Researcher: The target is an acetyltransferase from Pseudomonas: MSNPMPLLDLRLATTTDQPFLDQLYRSTREDLLLLGDTPAIEGLITLQQQVQDKGYRSQFPDARHLLLWQNGQPVARLVIDETLDRLHIVDLTVLATERSQGYGTILLRWAQAQASAAGIALELNVRRFNQGAQRLYLKLGFQRIGGDEVSDHMRWQG

The starting binder is a nanobody: EVQLVESGGGLVQAGESLRLSCAASGSTSNIVRVGWYRQPPGKQREGVAAITSGGSIRYAESVKGRFAISKANAKNTVYLQMNSLRPEDTAVYYCKVTGPLPLYWGQGTQVTVSS

The two are predicted to dock like this:
Amino acid sequence: MSNPMPLLDLRLATTTDQPFLDQLYRSTREDLLLLGDTPAIEGLITLQQQVQDKGYRSQFPDARHLLLWQNGQPVARLVIDETLDRLHIVDLTVLATERSQGYGTILLRWAQAQASAAGIALELNVRRFNQGAQRLYLKLGFQRIGGDEVSDHMRWQG
Amino acid sequence: EVQLVESGGGLVQAGESLRLSCAASGSTSNIVRVGWYRQPPGKQREGVAAITSGGSIRYAESVKGRFAISKANAKNTVYLQMNSLRPEDTAVYYCKVTGPLPLYWGQGTQVTVSS
């Protein structure tokens, strides 16, 4: 008899979580790993992770970096920034080996509950080519409210 | 877990001032943002002001220039100084702490501004 889905276990990331964060970023770069498992490719992955992290901390210095834990292991990260009138999902990433288990939906529903409790909208940007994420957001009630040539800006109001 | 106590509300006349306090206790080390929100009679809760652990401050447009948020880190307390109060500022004011999980709201303090 399987257990029900465990309760939400979100924790602020700390420096001890760095090995997971490295694994998580690497799991999003299958495009680079197809070019080979070489020191040059590993160096590029590391550099691009550092650029992303620096970008998030520069643009969203007060954002929370939250890790979803399941069975004693981290499986996903949510980077979320709150202002007086909105809650912004900066990044939502599920470890590649843990995808398709509903963790993205769990994190989105948690974020929706946070926004609703504060009486503010939940917003995000999604690349136009990411059709899977676009469909999920539409299914969860997000609406397109803008965008640019490469991304849609989406909003949910509870 | 975090406990929040708001205080400083009351009945005042238009043009007067009040100072609200939000004192946090318990597991406060991971607090990254403290916000004040208010719920006017018959309306939805709305954001008023917030201060982050890094010192960034934001105000709702309707209160800019009249309200000032500040913090006393040694006391784990955030203050909202409300000057030049107007009847439309009448609301229950809530303190919200962002960072610790689960999310923490105070129970609220009533501010009533008569004309």

Where do they meet?

Modeller: Every structure and outcome here is computed, and none is measured. Numbering runs sequentially along each chain, without an antibody scheme. Binder Arg33 and Lys96 form salt bridges with Glu82, on a target strand, while binder Tyr37 and Thr98 hydrogen-bond to it. Binder Val32 in CDR1 lies against target Arg64, Thr52 in CDR2 against target Asp62, and Leu101 in CDR3 against the target's hydrophobic Leu10 and Trp110.

Researcher: What do the binder replacements G99L and L101F do?

Modeller: They are expected to hurt. Gly99 only grazes target Arg64, and Leu101 rests on the hydrophobic patch. The variant cannot be placed reliably, so crowding by the larger side chains is only a guess.

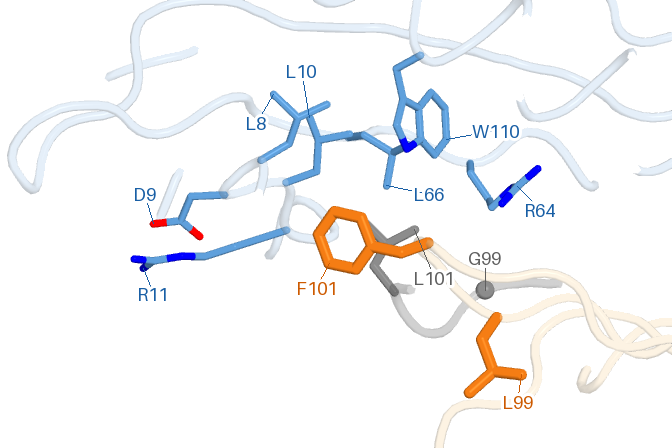
G99L and L101F near target Leu10, Arg64 and Trp110, with old side chains gray, new ones orange and target residues blue. Only one of the repeated predictions is pictured each time, with dashes for its possible hydrogen bonds; the text follows the consensus of the predictions, so the two can differ.

Researcher: And T52H with L101M?

Modeller: Predicted binding is essentially unchanged, so the start remains the working design. His52 still meets target Asp62, while Met101 keeps target Leu10 but loses Trp110. Gains elsewhere, including a salt bridge from binder Arg58 to Asp62, may offset the losses.

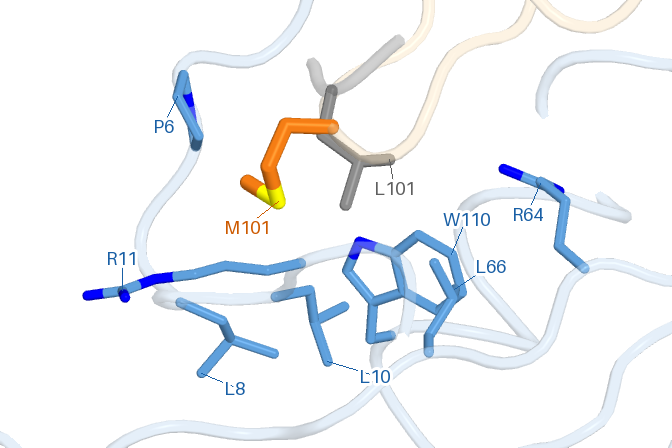
L101M beside target Leu10, Leu66 and Trp110.

Researcher: What about V32E with T52P?

Modeller: This variant is predicted to bind much more weakly. The original residues rest on target Arg64 and Asp62, but no dependable arrangement emerges for their replacements. Glutamate may fit poorly despite the nearby positive charge, or proline may distort CDR2.

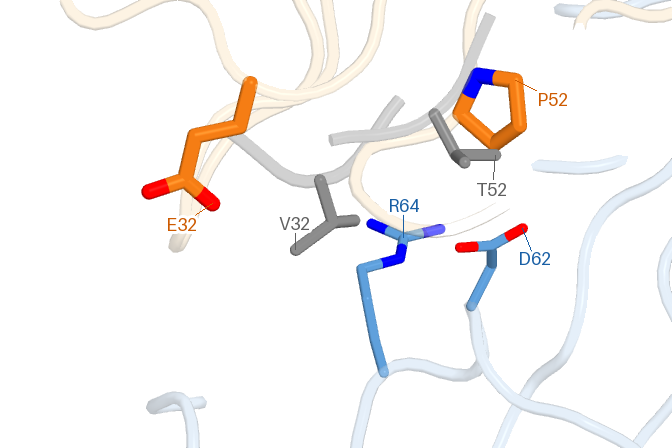
V32E and T52P with target Asp62 and Arg64.

Researcher: How do R58N and T98D fare?

Modeller: The predicted effect is positive, and this becomes the working design. The contacts don't readily explain why. Asn58 loses most of arginine's contact with target Leu84, and Asp98 trades a hydrogen bond to target Glu82 for a like-charge encounter. Binder Leu103 does gain packing against target Trp110.

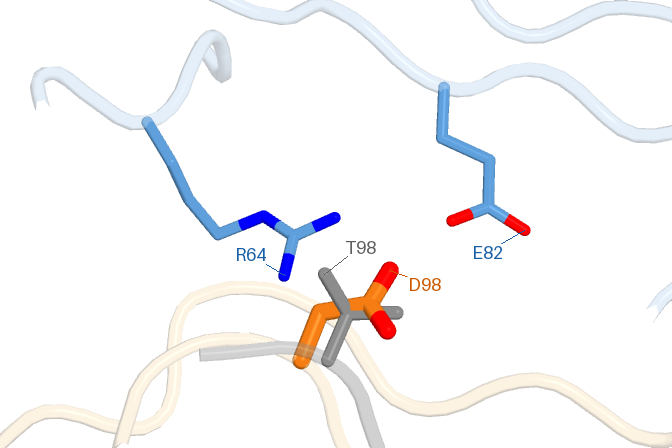
T98D near target Arg64 and Glu82.

Researcher: What follows from N58Y and Y59R?

Modeller: Together they are predicted to weaken binding. Tyr58 gains packing on target Leu84 and a hydrogen bond to target Asp62, while position 59 stays peripheral. However, binder Leu103 leaves target Trp110, and the contacts give no clear reason for the net loss.

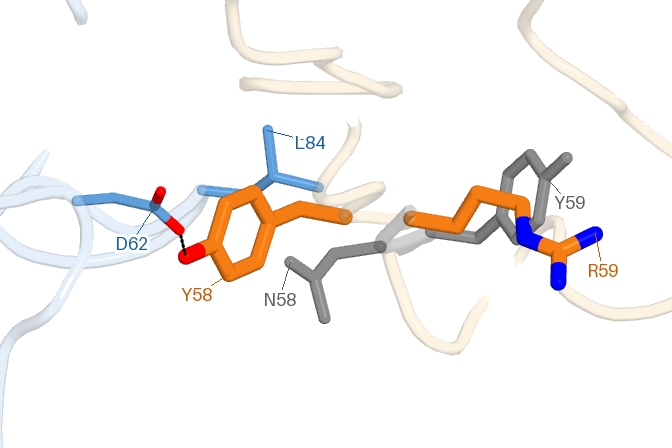
N58Y and Y59R with target Asp62 and Leu84.

Researcher: Suppose we take V32D and L103F?

Modeller: That is expected to be a weaker binder. Asp32 loses valine's contact with target Arg64. Leu103 lies against target Arg64, Trp110 and Gln114, whereas Phe103 merely brushes Gln114. Binder Arg33 also loses its salt bridge to target Glu82, which may contribute.

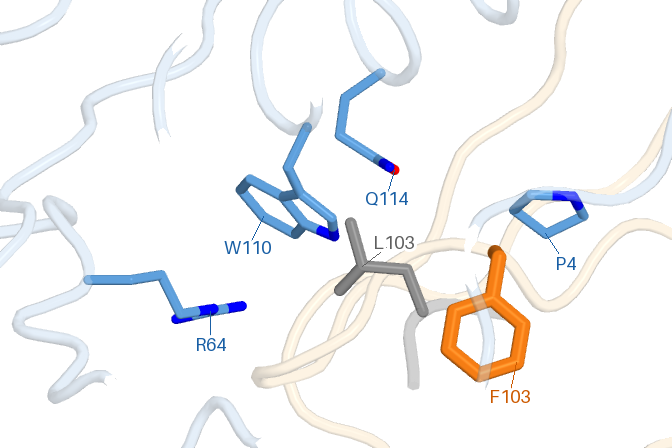
L103F near target Arg64, Trp110 and Gln114.

Researcher: And V32E with R33K?

Modeller: The predicted effect is strongly negative, with no trustworthy placement. Arg33 holds target Glu82 by both side chain and backbone. Lysine keeps the charge but offers fewer hydrogen-bond donors, though its effect cannot be separated from that of losing Val32.

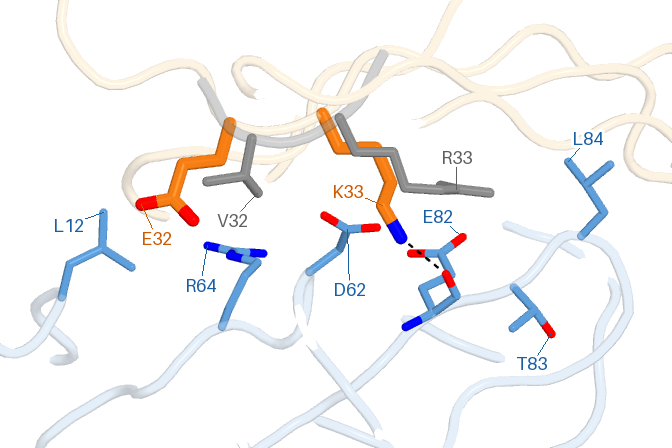
V32E and R33K with target Arg64, Glu82 and Thr83.

Researcher: What does L103V do alone?

Modeller: It is expected to help, and joins the working design. Valine only skims target Arg64, Trp110 and Gln114, where leucine makes fuller contact. Perhaps the shorter side chain lets CDR3 settle more easily.

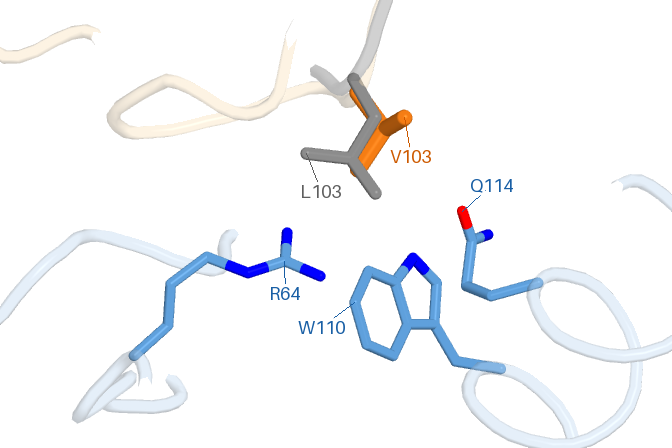
L103V beside target Arg64, Trp110 and Gln114.

Researcher: How about N58E with P100I?

Modeller: The variant is predicted to bind more tightly, and both replacements are kept. Where Asn58 hardly reaches target Leu84, Glu58 lies along Thr83 and Leu84 and hydrogen-bonds to the latter's backbone. That may outweigh repulsion from target Asp85. Ile100 makes no lasting contact, where proline's were already faint.

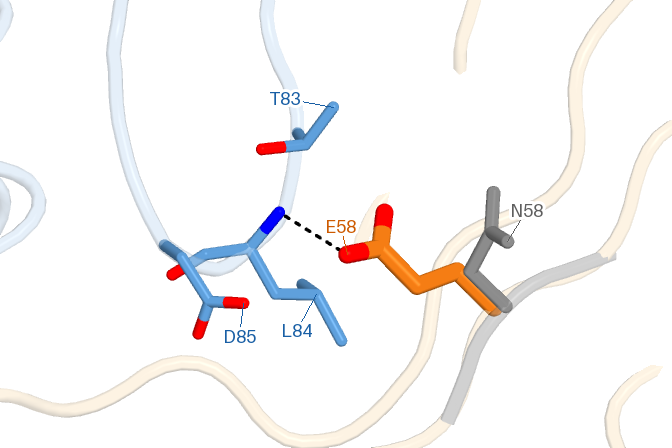
N58E with target Thr83, Leu84 and Asp85.

Researcher: What happens with S56N and P102G?

Modeller: They are predicted to strengthen binding and are carried forward. Asn56 hydrogen-bonds to target Asp62, which the shorter serine scarcely reaches. Gly102 gives up proline's packing on target Leu10, Leu66 and Trp110. The binder shifts, and its Gly99 backbone bonds to target Arg64. Glycine's flexibility may permit this move.

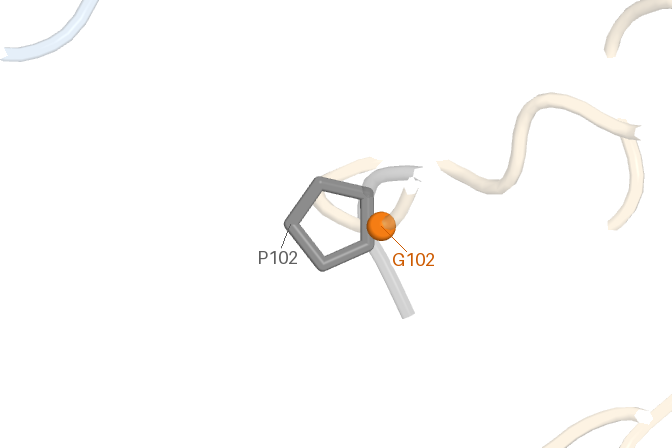
P102G, with the old binder laid onto the new pose.

Researcher: And V32E with K96N?

Modeller: These are expected to hurt badly, and no reliable complex emerges. Val32 normally rests on target Arg64, and Lys96 pairs with target Glu82. Neutral asparagine cannot form that salt bridge, but every variant carrying V32E fares very poorly, so either replacement could be responsible.

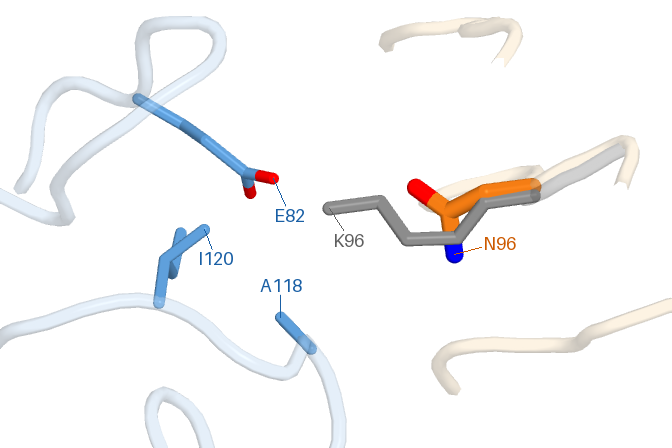
K96N near target Glu82, Ala118 and Ile120, with the variant laid onto the earlier design's pose.

Researcher: What about N56P and L101Y?

Modeller: Expect a much weaker binder. Pro56 loses the hydrogen bond to target Asp62. Leu101 nestles among target Leu10, Leu66 and Trp110, but Tyr101 lies against target Arg11 instead, suggesting that the patch accommodates a ring poorly. The binder moves, and its Arg33 loses the salt bridge to target Glu82.

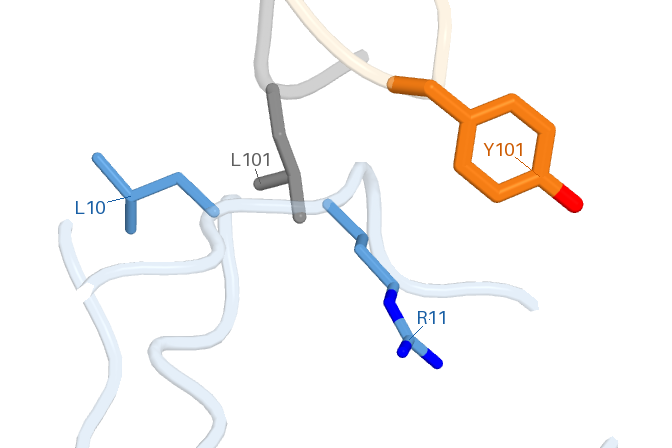
L101Y near target Leu10 and Arg11, with the old binder laid onto the new pose.

Researcher: How do V34T and D98T compare?

Modeller: Their predicted effect is positive, so both enter the working design. Restoring Thr98 replaces a like charge beside target Glu82 with a hydrogen bond, a plausible source of the gain. Position 34 has no stable target contact before or after, but could act indirectly.

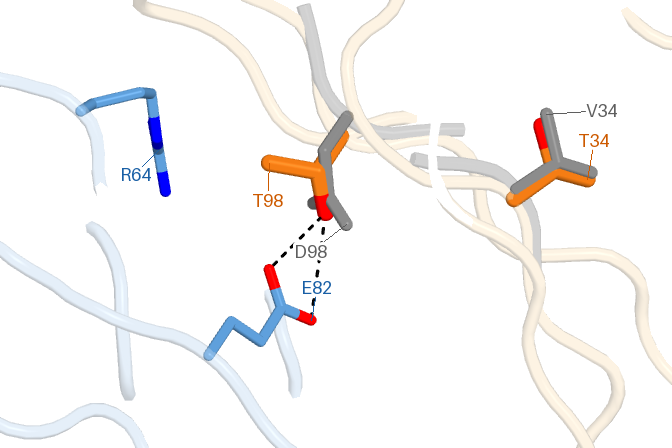
V34T and D98T with target Arg64 and Glu82.

Researcher: And T28V with G54S?

Modeller: The predicted effect is neutral, and neither is kept. Position 28 stays off the interface. Ser54 adds a hydrogen bond to target Asp62, which glycine only grazes, but binder Asn56 loses packing there, perhaps cancelling the benefit.

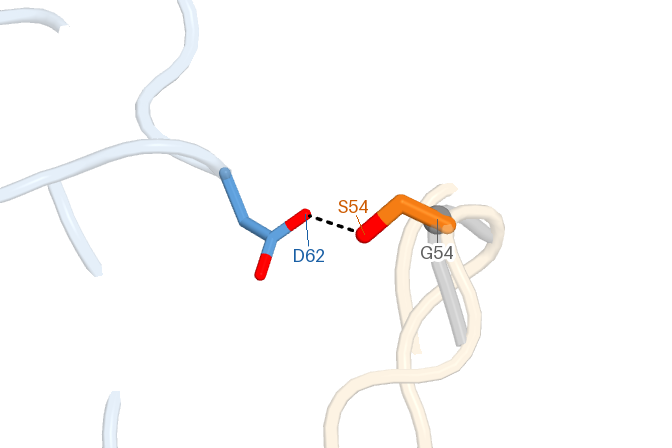
G54S beside target Asp62.

Researcher: What do K96L and G102P do?

Modeller: They are predicted to weaken binding greatly. Leu96 still touches target Ala118 but loses lysine's hydrogen bond to its backbone and the salt bridge to target Glu82. Pro102 lacks glycine's faint contact with target Gln114 and may constrain the loop, where binder Ile100 loses its backbone bond to target Arg64.

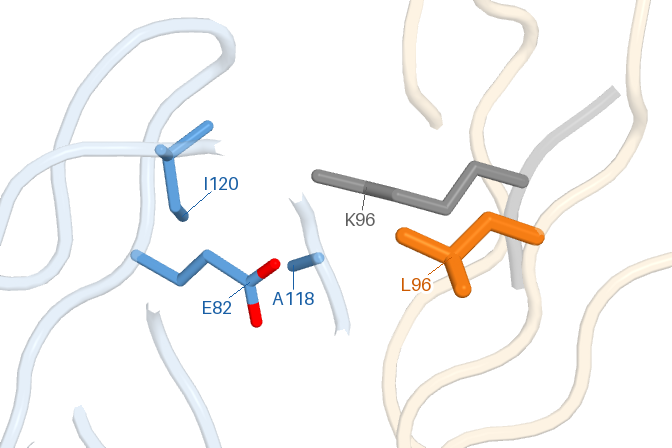
K96L near target Glu82, Ala118 and Ile120.

Researcher: Which design comes out best overall?

Modeller: The working design with V34T, S56N, R58E, P100I, P102G and L103V, predicted to bind far more tightly than the start: EVQLVESGGGLVQAGESLRLSCAASGSTSNIVRTGWYRQPPGKQREGVAAITSGGNIEYAESVKGRFAISKANAKNTVYLQMNSLRPEDTAVYYCKVTGILGVYWGQGTQVTVSS

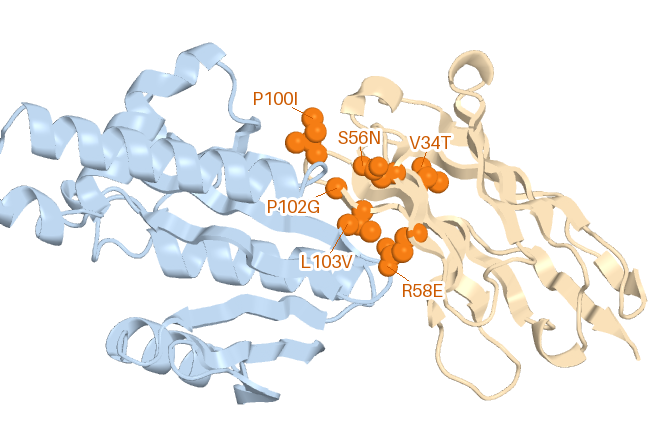
The whole final complex, target pale blue and binder pale orange, with side chains that differ from the start as orange spheres.

Researcher: So what does this target want from a binder?

Modeller: The predictions favor positive charges and hydrogen-bond donors around target Glu82, supplied by binder Arg33, Lys96 and Thr98. They favor compact polar side chains, Thr52 and Asn56, at target Asp62, and binder Glu58 and Tyr37 reaching the backbone of target Leu84.

In CDR3, they favor aliphatic Leu101 on target Leu10, Leu66 and Trp110, and small Val103 joining binder Trp105 at target Ala117 and Ala118. Flexible Gly102 may help the binder backbone at positions 99 and 100 bond to target Arg64.

They argue against acids at binder position 32, aromatics at 101 or 103, proline at 52 or 56, and losing the charge at 96. Each of those comes paired with another replacement, so these cautions remain inferences.